Researcher: The target is the C-type lectin domain of mouse killer cell lectin-like receptor subfamily B member 1B, allele B: HRDKCFHVSQVSNTWKECRIDCDKKGATLLLIQDQEELRFLLDSIKEKYNSFWIGLSYTLTDMNWKWINGTAFNSDVLKITGVTENGSCAAISGEKVTSEGCSSDNRWICQ

The starting nanobody, numbered sequentially like the target, is: QVQLQESGGGLVQAGGSLRLSCAASGNTSDFRNVGWYRQAPGKEREFVAAISYRGETAYADSVKGRFTISRDNAKNTVYLQMNSLKPEDTAVYYCASGNLDYWGQGTQVTVSS

A model of the two together, with the target as the first chain:
Amino acid sequence: HRDKCFHVSQVSNTWKECRIDCDKKGATLLLIQDQEELRFLLDSIKEKYNSFWIGLSYTLTDMNWKWINGTAFNSDVLKITGVTENGSCAAISGEKVTSEGCSSDNRWICQ
Amino acid sequence: QVQLQESGGGLVQAGGSLRLSCAASGNTSDFRNVGWYRQAPGKEREFVAAISYRGETAYADSVKGRFTISRDNAKNTVYLQMNSLKPEDTAVYYCASGNLDYWGQGTQVTVSS
Repeated sequence: HRDKCFHVSQVSNTWKECRIDCDKKGATLLLIQDQEELRFLLDSIKEKYNSFWIGLSYTLTDMNWKWINGTAFNSDVLKITGVTENGSCAAISGEKVTSEGCSSDNRWICQ
Repeated sequence: QVQLQESGGGLVQAGGSLRLSCAASGNTSDFRNVGWYRQAPGKEREFVAAISYRGETAYADSVKGRFTISRDNAKNTVYLQMNSLKPEDTAVYYCASGNLDYWGQGTQVTVSS
């Protein structure tokens, strides 16, 4: 497994505000490379019952999920559950990556 | 899985109009957010327009005001009304859905000057 430093928020906010918070700290919202990395992260987080924003969002112009570093989402290596609509953002919820409305309040993970 | 079938392409004079259709069959659960892309010879495939299940739309700057995307959810069909066509619109037009996992075979649009 790779060594990564993660900062898990103690409060909740909308996806946009969480991204801004990570940026202010010189960090970014979490990027997940594949299902193996997701499993490692889940094993490291003791608060498994919460939802956490990650650095993945959907826009109709792209017609795909996109990581905040600009790369397109690859459904071959990581699964997103839930309905995808314009203005959807991704969170870790129920030990899965899930689609949620970006205006919802979730805790978040910076890396 | 969902199968996508484009129709309505053809040859048209500049300034003319065409209406493309994208009909879905099979497992239509992946026919929610739908888009049109086009690819001219020697160029990369490019975004044209998209429509969400709820009817929200997005357009490439090059087609705004000329193209209109719409949908009929009862027929599992999305339409692209193309007005004021230009030779630059000549391309194969593709329908896509499922986060770009599913594509039709394409329909040729040729706009003569």

Modeller: All structures and binding outcomes here are computed estimates; none has been measured.

Researcher: The first step pairs G35A with L100M. Binder G35 in CDR1 grazes target M63, and L100 in CDR3 packs against it. Might this variant bind more poorly?

Modeller: Yes, poorer binding is expected, with no reliable pose. Either substitution could upset the fit around M63.

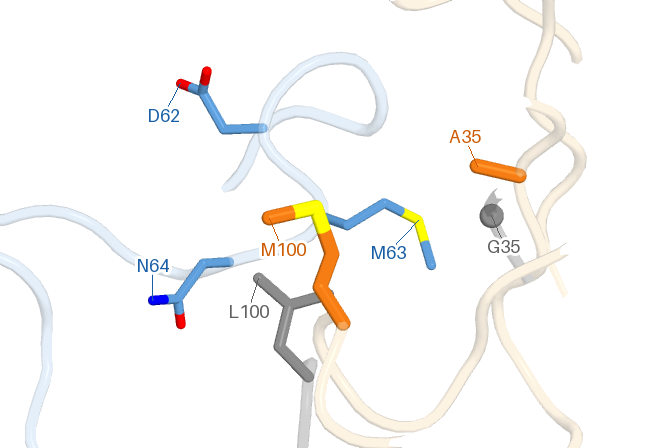
G35A and L100M near target D62, M63 and N64, with old side chains gray, new ones orange and target residues blue. Here and below, any dashes link polar atoms that lie close in one sampled model; the discussion ignores those that don't recur across predictions.

Researcher: In CDR2, I51 brushes target L60 and S52 rests against it. Would I51A with S52I disrupt binding?

Modeller: Yes, severely, in the prediction, and no convincing pose emerges. Isoleucine may crowd position 52, though I51A could also be responsible.

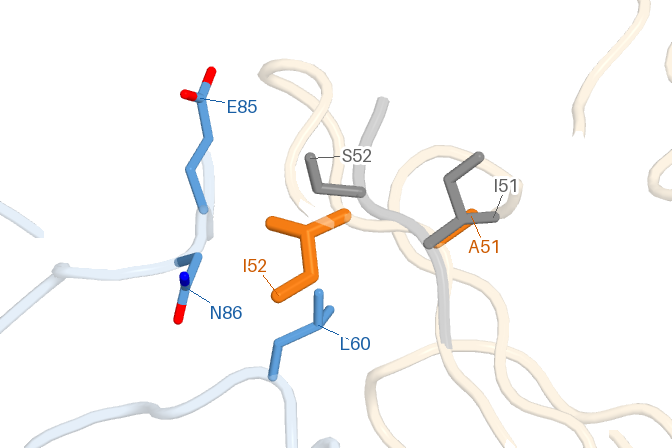
I51A and S52I, overlaid on the earlier pose, near target L60, E85 and N86.

Researcher: Binder N33 hydrogen-bonds to target Y58 and the T84 backbone, and packs against Y58 and L60. Would N33L leave binding unaffected?

Modeller: No, predicted binding drops and the pose becomes uncertain. Leucine is similar in size but cannot make those hydrogen bonds, which probably matter.

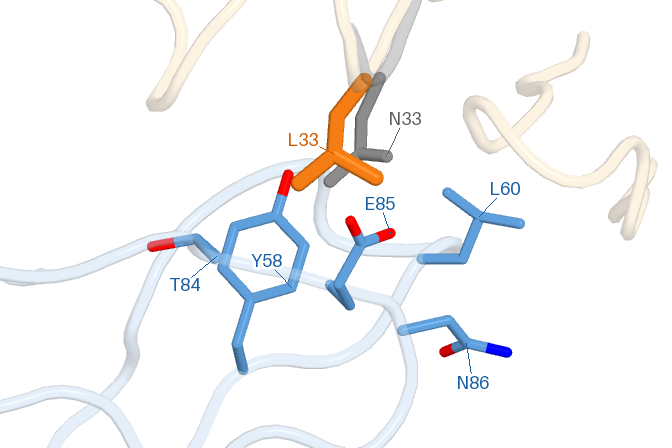
N33L near target Y58, L60, T84, E85 and N86.

Researcher: What happens to affinity with G35Y, at the glycine beside target M63?

Modeller: Predicted affinity falls sharply, without a dependable pose. There is probably no room for a ring here.

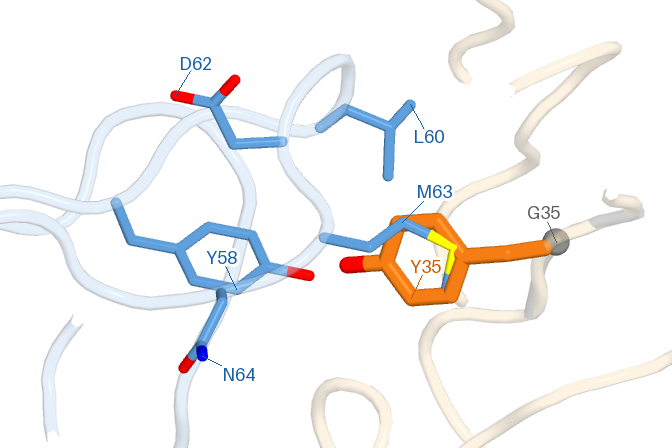
G35Y, overlaid on the earlier pose, near target Y58, L60 and M63.

Researcher: Say what S52G does, removing the side chain that lies against target L60.

Modeller: Nothing notable; the modelled interaction holds. Glycine only skims L60, and binder N99 loses its packing with target N64. Serine's side chain seems dispensable, but the starting design remains the running best.

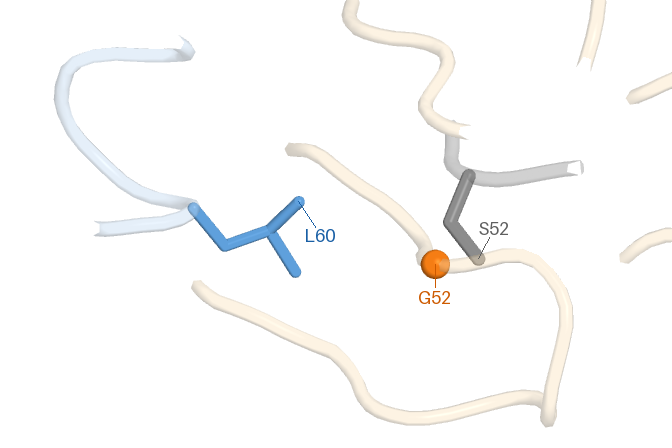
S52G beside target L60.

Researcher: D101 in CDR3 lightly touches target S75. Might the D101Y variant bind more poorly?

Modeller: No, binding should be similar. Tyrosine finds no lasting contact, suggesting a peripheral position, and binder N99 again leaves target N64. The substitution is not kept.

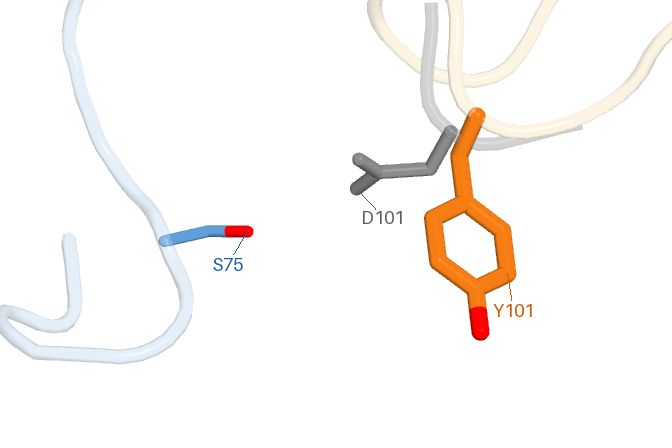
D101Y near target S75.

Researcher: Binder I51 brushes target L60, R54 packs against E85, and N99 against N64. Would I51T, R54L and N99L together disrupt binding?

Modeller: No, they enhance predicted binding and give the new running best. T51 and L54 keep their predecessors' contacts, while L99 spreads across target Y58, N64 and W65. Binder S52 gains a hydrogen bond to target E85, though E56 now sits near that like charge and R32 loses target V83. Leucine against aromatic surface is a plausible benefit, but no substitution is isolated.

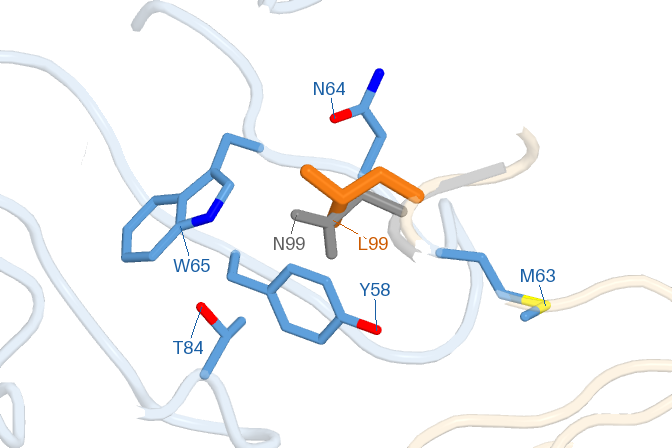
N99L near target Y58, N64 and W65.

Researcher: On that design, is it true that S97K, at a CDR3 serine grazing target M63, leaves binding unaffected?

Modeller: No, predicted binding drops steeply, with no trustworthy pose. A long, charged side chain may be hard to accommodate in this setting.

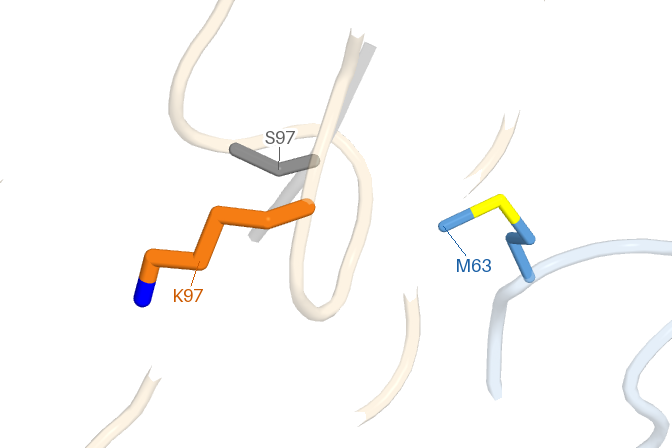
S97K near target M63.

Researcher: Binder E56 hydrogen-bonds to target N86 near the acidic E85, and D101 brushes S75. What happens to affinity with E56R and D101L?

Modeller: Computed affinity falls. R56 only skims target L60, E85 and N86, and L101 still brushes S75. Losing the hydrogen bond may outweigh relieving the repulsion, though D101L could contribute.

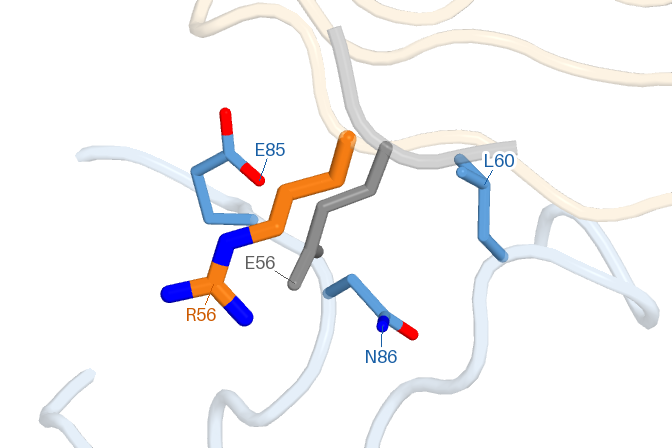
E56R near target L60, E85 and N86.

Researcher: Binder A50 nestles against target L60 and M63, and T51 grazes L60. Say what A50G with T51L does.

Modeller: It greatly loosens the predicted interaction, leaving the pose unresolved. Removing alanine's methyl may leave a hydrophobic gap, or leucine may distort CDR2.

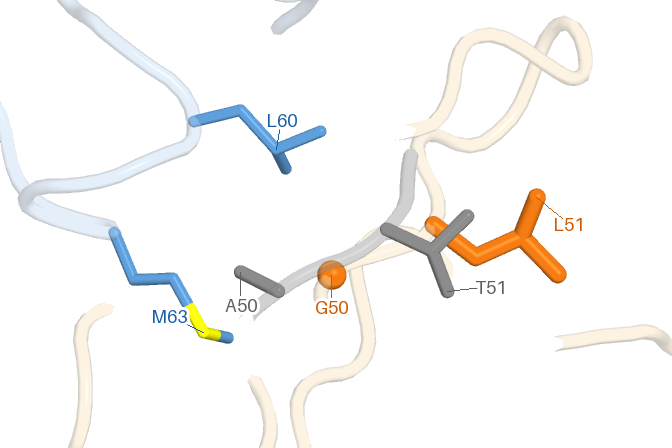
A50G and T51L near target L60 and M63.

Researcher: Binder N33 bonds to target Y58 and the T84 backbone and contacts L60; S97 grazes M63. Might N33D with S97K bind more poorly?

Modeller: No, it should bind better, and both enter the running best. D33 keeps the Y58 hydrogen bond, gains one to the N86 backbone, and packs against target Y58, L60, E85 and N86. K97 merely brushes M63. Binder L99 adds a backbone-to-backbone hydrogen bond with target M63 and packing with T84. Binder S52 and L54 lose their contacts with E85, and E56 no longer crowds that charge.

Since S97K alone fares badly, D33 appears to make the difference, perhaps by reseating the interface or balancing the lysine's charge. Whether K97 itself helps is unknown.

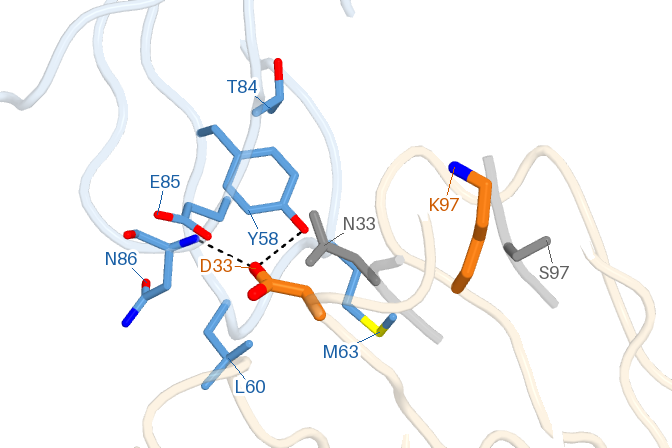
N33D and S97K near target Y58, L60, M63, E85 and N86.

Researcher: Binder R32 forms a salt bridge with target E85, D33 bonds to Y58 and N86, and T51 skims L60. Would R32L, D33I and T51R disrupt binding?

Modeller: Yes, heavily, by the prediction, and no credible pose remains. Hydrophobic residues at 32 and 33 cannot supply those polar links, a likely cost, though R51 may add to it.

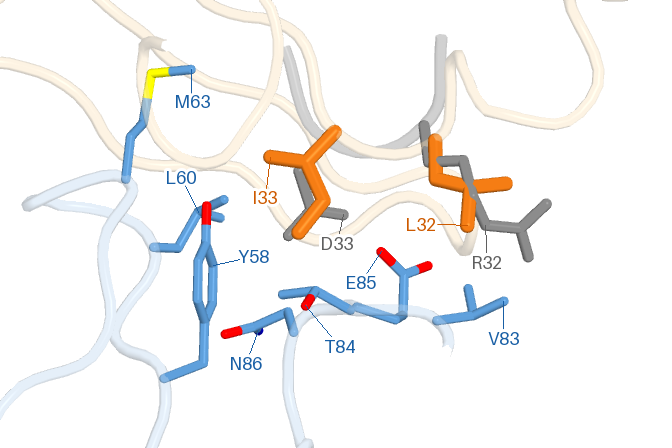
R32L and D33I near target Y58, E85 and N86.

Researcher: Next come T51I, E56S and L99V. T51 skims target L60, E56 bonds to N86, and L99 packs against Y58 and T84 while bonding to M63. Is binding unaffected?

Modeller: No, it is expected to drop. I51 still skims L60, and S52 now packs there. S56 loses the N86 hydrogen bond, while V99 keeps the packing but loses the backbone bond to M63. Either loss could explain the decline.

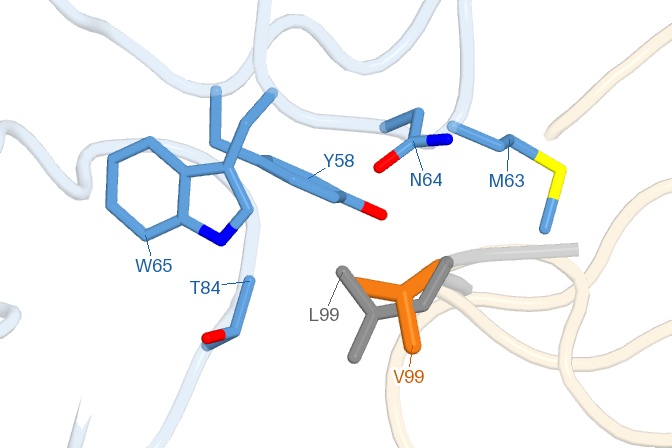
L99V near target Y58, M63 and T84.

Researcher: Binder S52 lightly touches target L60 and N86, E56 bonds to N86, and G98 brushes Y58 and M63. What happens to affinity with S52N, E56S and G98P?

Modeller: Predicted affinity plunges, with no settled pose. Proline could force CDR3 out of shape, asparagine could crowd 52, and serine probably falls short of N86. Their effects cannot be separated.

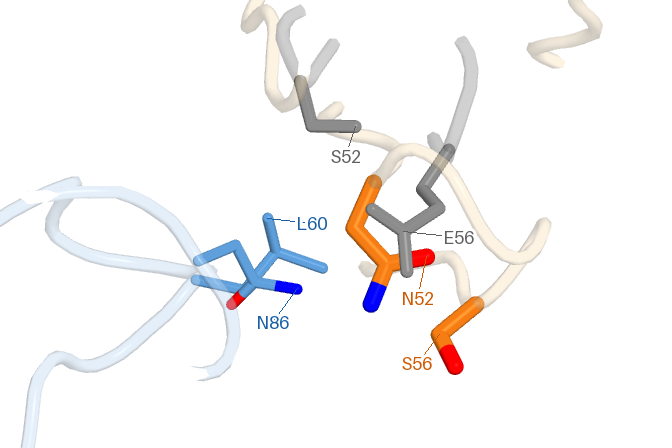
S52N and E56S near target L60 and N86.

Researcher: Y53 in CDR2 has no persistent target contact. Say what Y53R does.

Modeller: It tightens the modelled interaction and joins the running best. R53 forms a salt bridge with target E85. Binder R32 adds packing against E85, and S52 against L60. D33 now lies near E85's like charge, which the extra positive charge plausibly offsets.

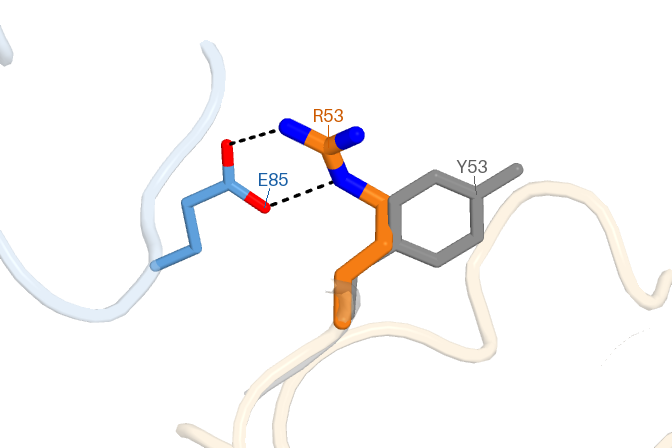
Y53R beside target E85.

Researcher: Binder T51 and T57 graze target L60, while S52 packs against L60 and N86. Might T51D, S52F and T57H together bind more poorly?

Modeller: Yes, much poorer binding is expected, without a reliable pose. Crowding by phenylalanine would fit the other enlargements at 52, but each comes with additional substitutions.

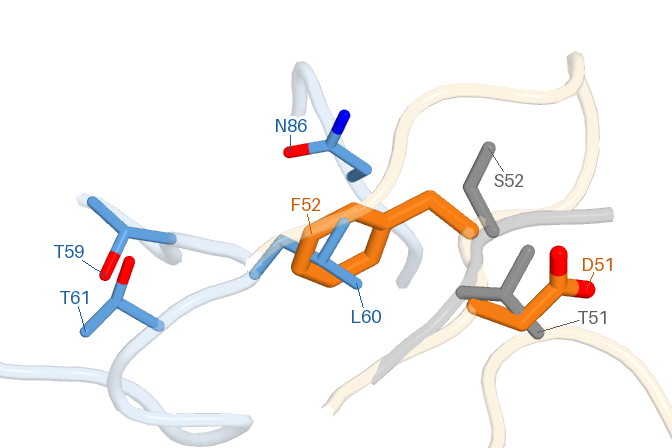
T51D and S52F, overlaid on the earlier pose, near target T59, L60, T61 and N86.

Researcher: Binder D33 bonds to target Y58 and N86 beside E85, A58 packs against L60, and L99 contacts Y58, T84 and M63. Would D33K, A58I and L99F disrupt binding?

Modeller: Yes, predicted binding suffers greatly and the pose is unclear. Lysine might complement E85, but it cannot accept hydrogen bonds as aspartate does. All three side chains also grow, so crowding is possible.

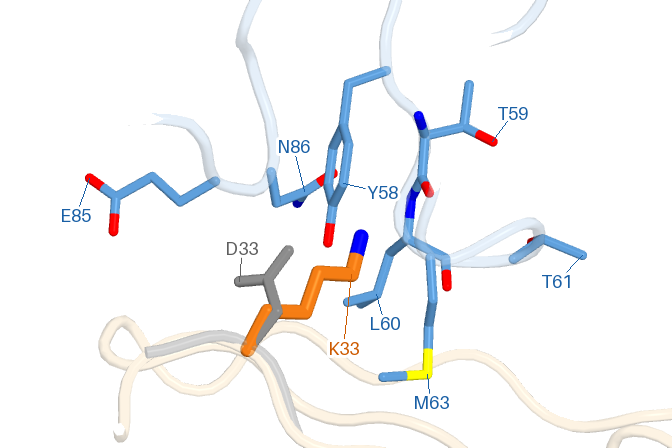
D33K, overlaid on the earlier pose, near target Y58, L60, E85 and N86.

Researcher: Which design is best overall?

Modeller: The one carrying N33D, I51T, Y53R, R54L, S97K and N99L. It is predicted to bind far better than the start, with moderate confidence in its interface: QVQLQESGGGLVQAGGSLRLSCAASGNTSDFRDVGWYRQAPGKEREFVAATSRLGETAYADSVKGRFTISRDNAKNTVYLQMNSLKPEDTAVYYCAKGLLDYWGQGTQVTVSS

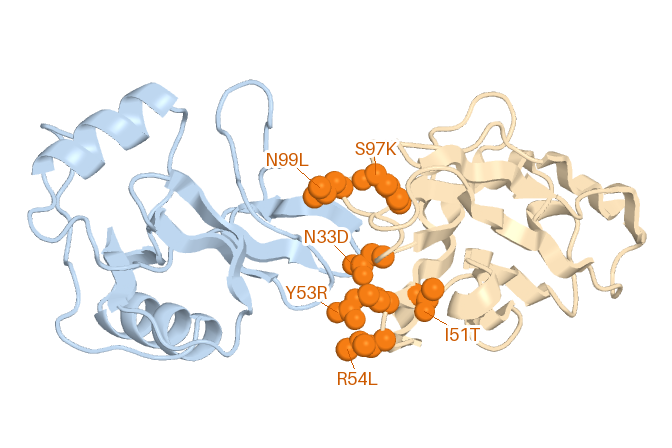
The final complex, with the target pale blue, the binder pale orange and side chains differing from the start as orange spheres.

Researcher: What does this target want from a binder?

Modeller: The predictions favor close hydrophobic packing around target L60, T61 and M63, supplied by binder Y37, F47, A50, A58 and L100, with leucine at 99 against target Y58 and T84. They favor a short hydrogen-bond acceptor at binder 33 for target Y58 and the nearby loop backbone, arginines at 32 and 53 for target E85, and glutamate at 56 for target N86.

They disfavor bulk at binder 35, hydrophobic residues at 33, and lysine at 97 without D33. Larger residues at 52 also look risky, although that inference, like the preference at 56, rests on combined substitutions.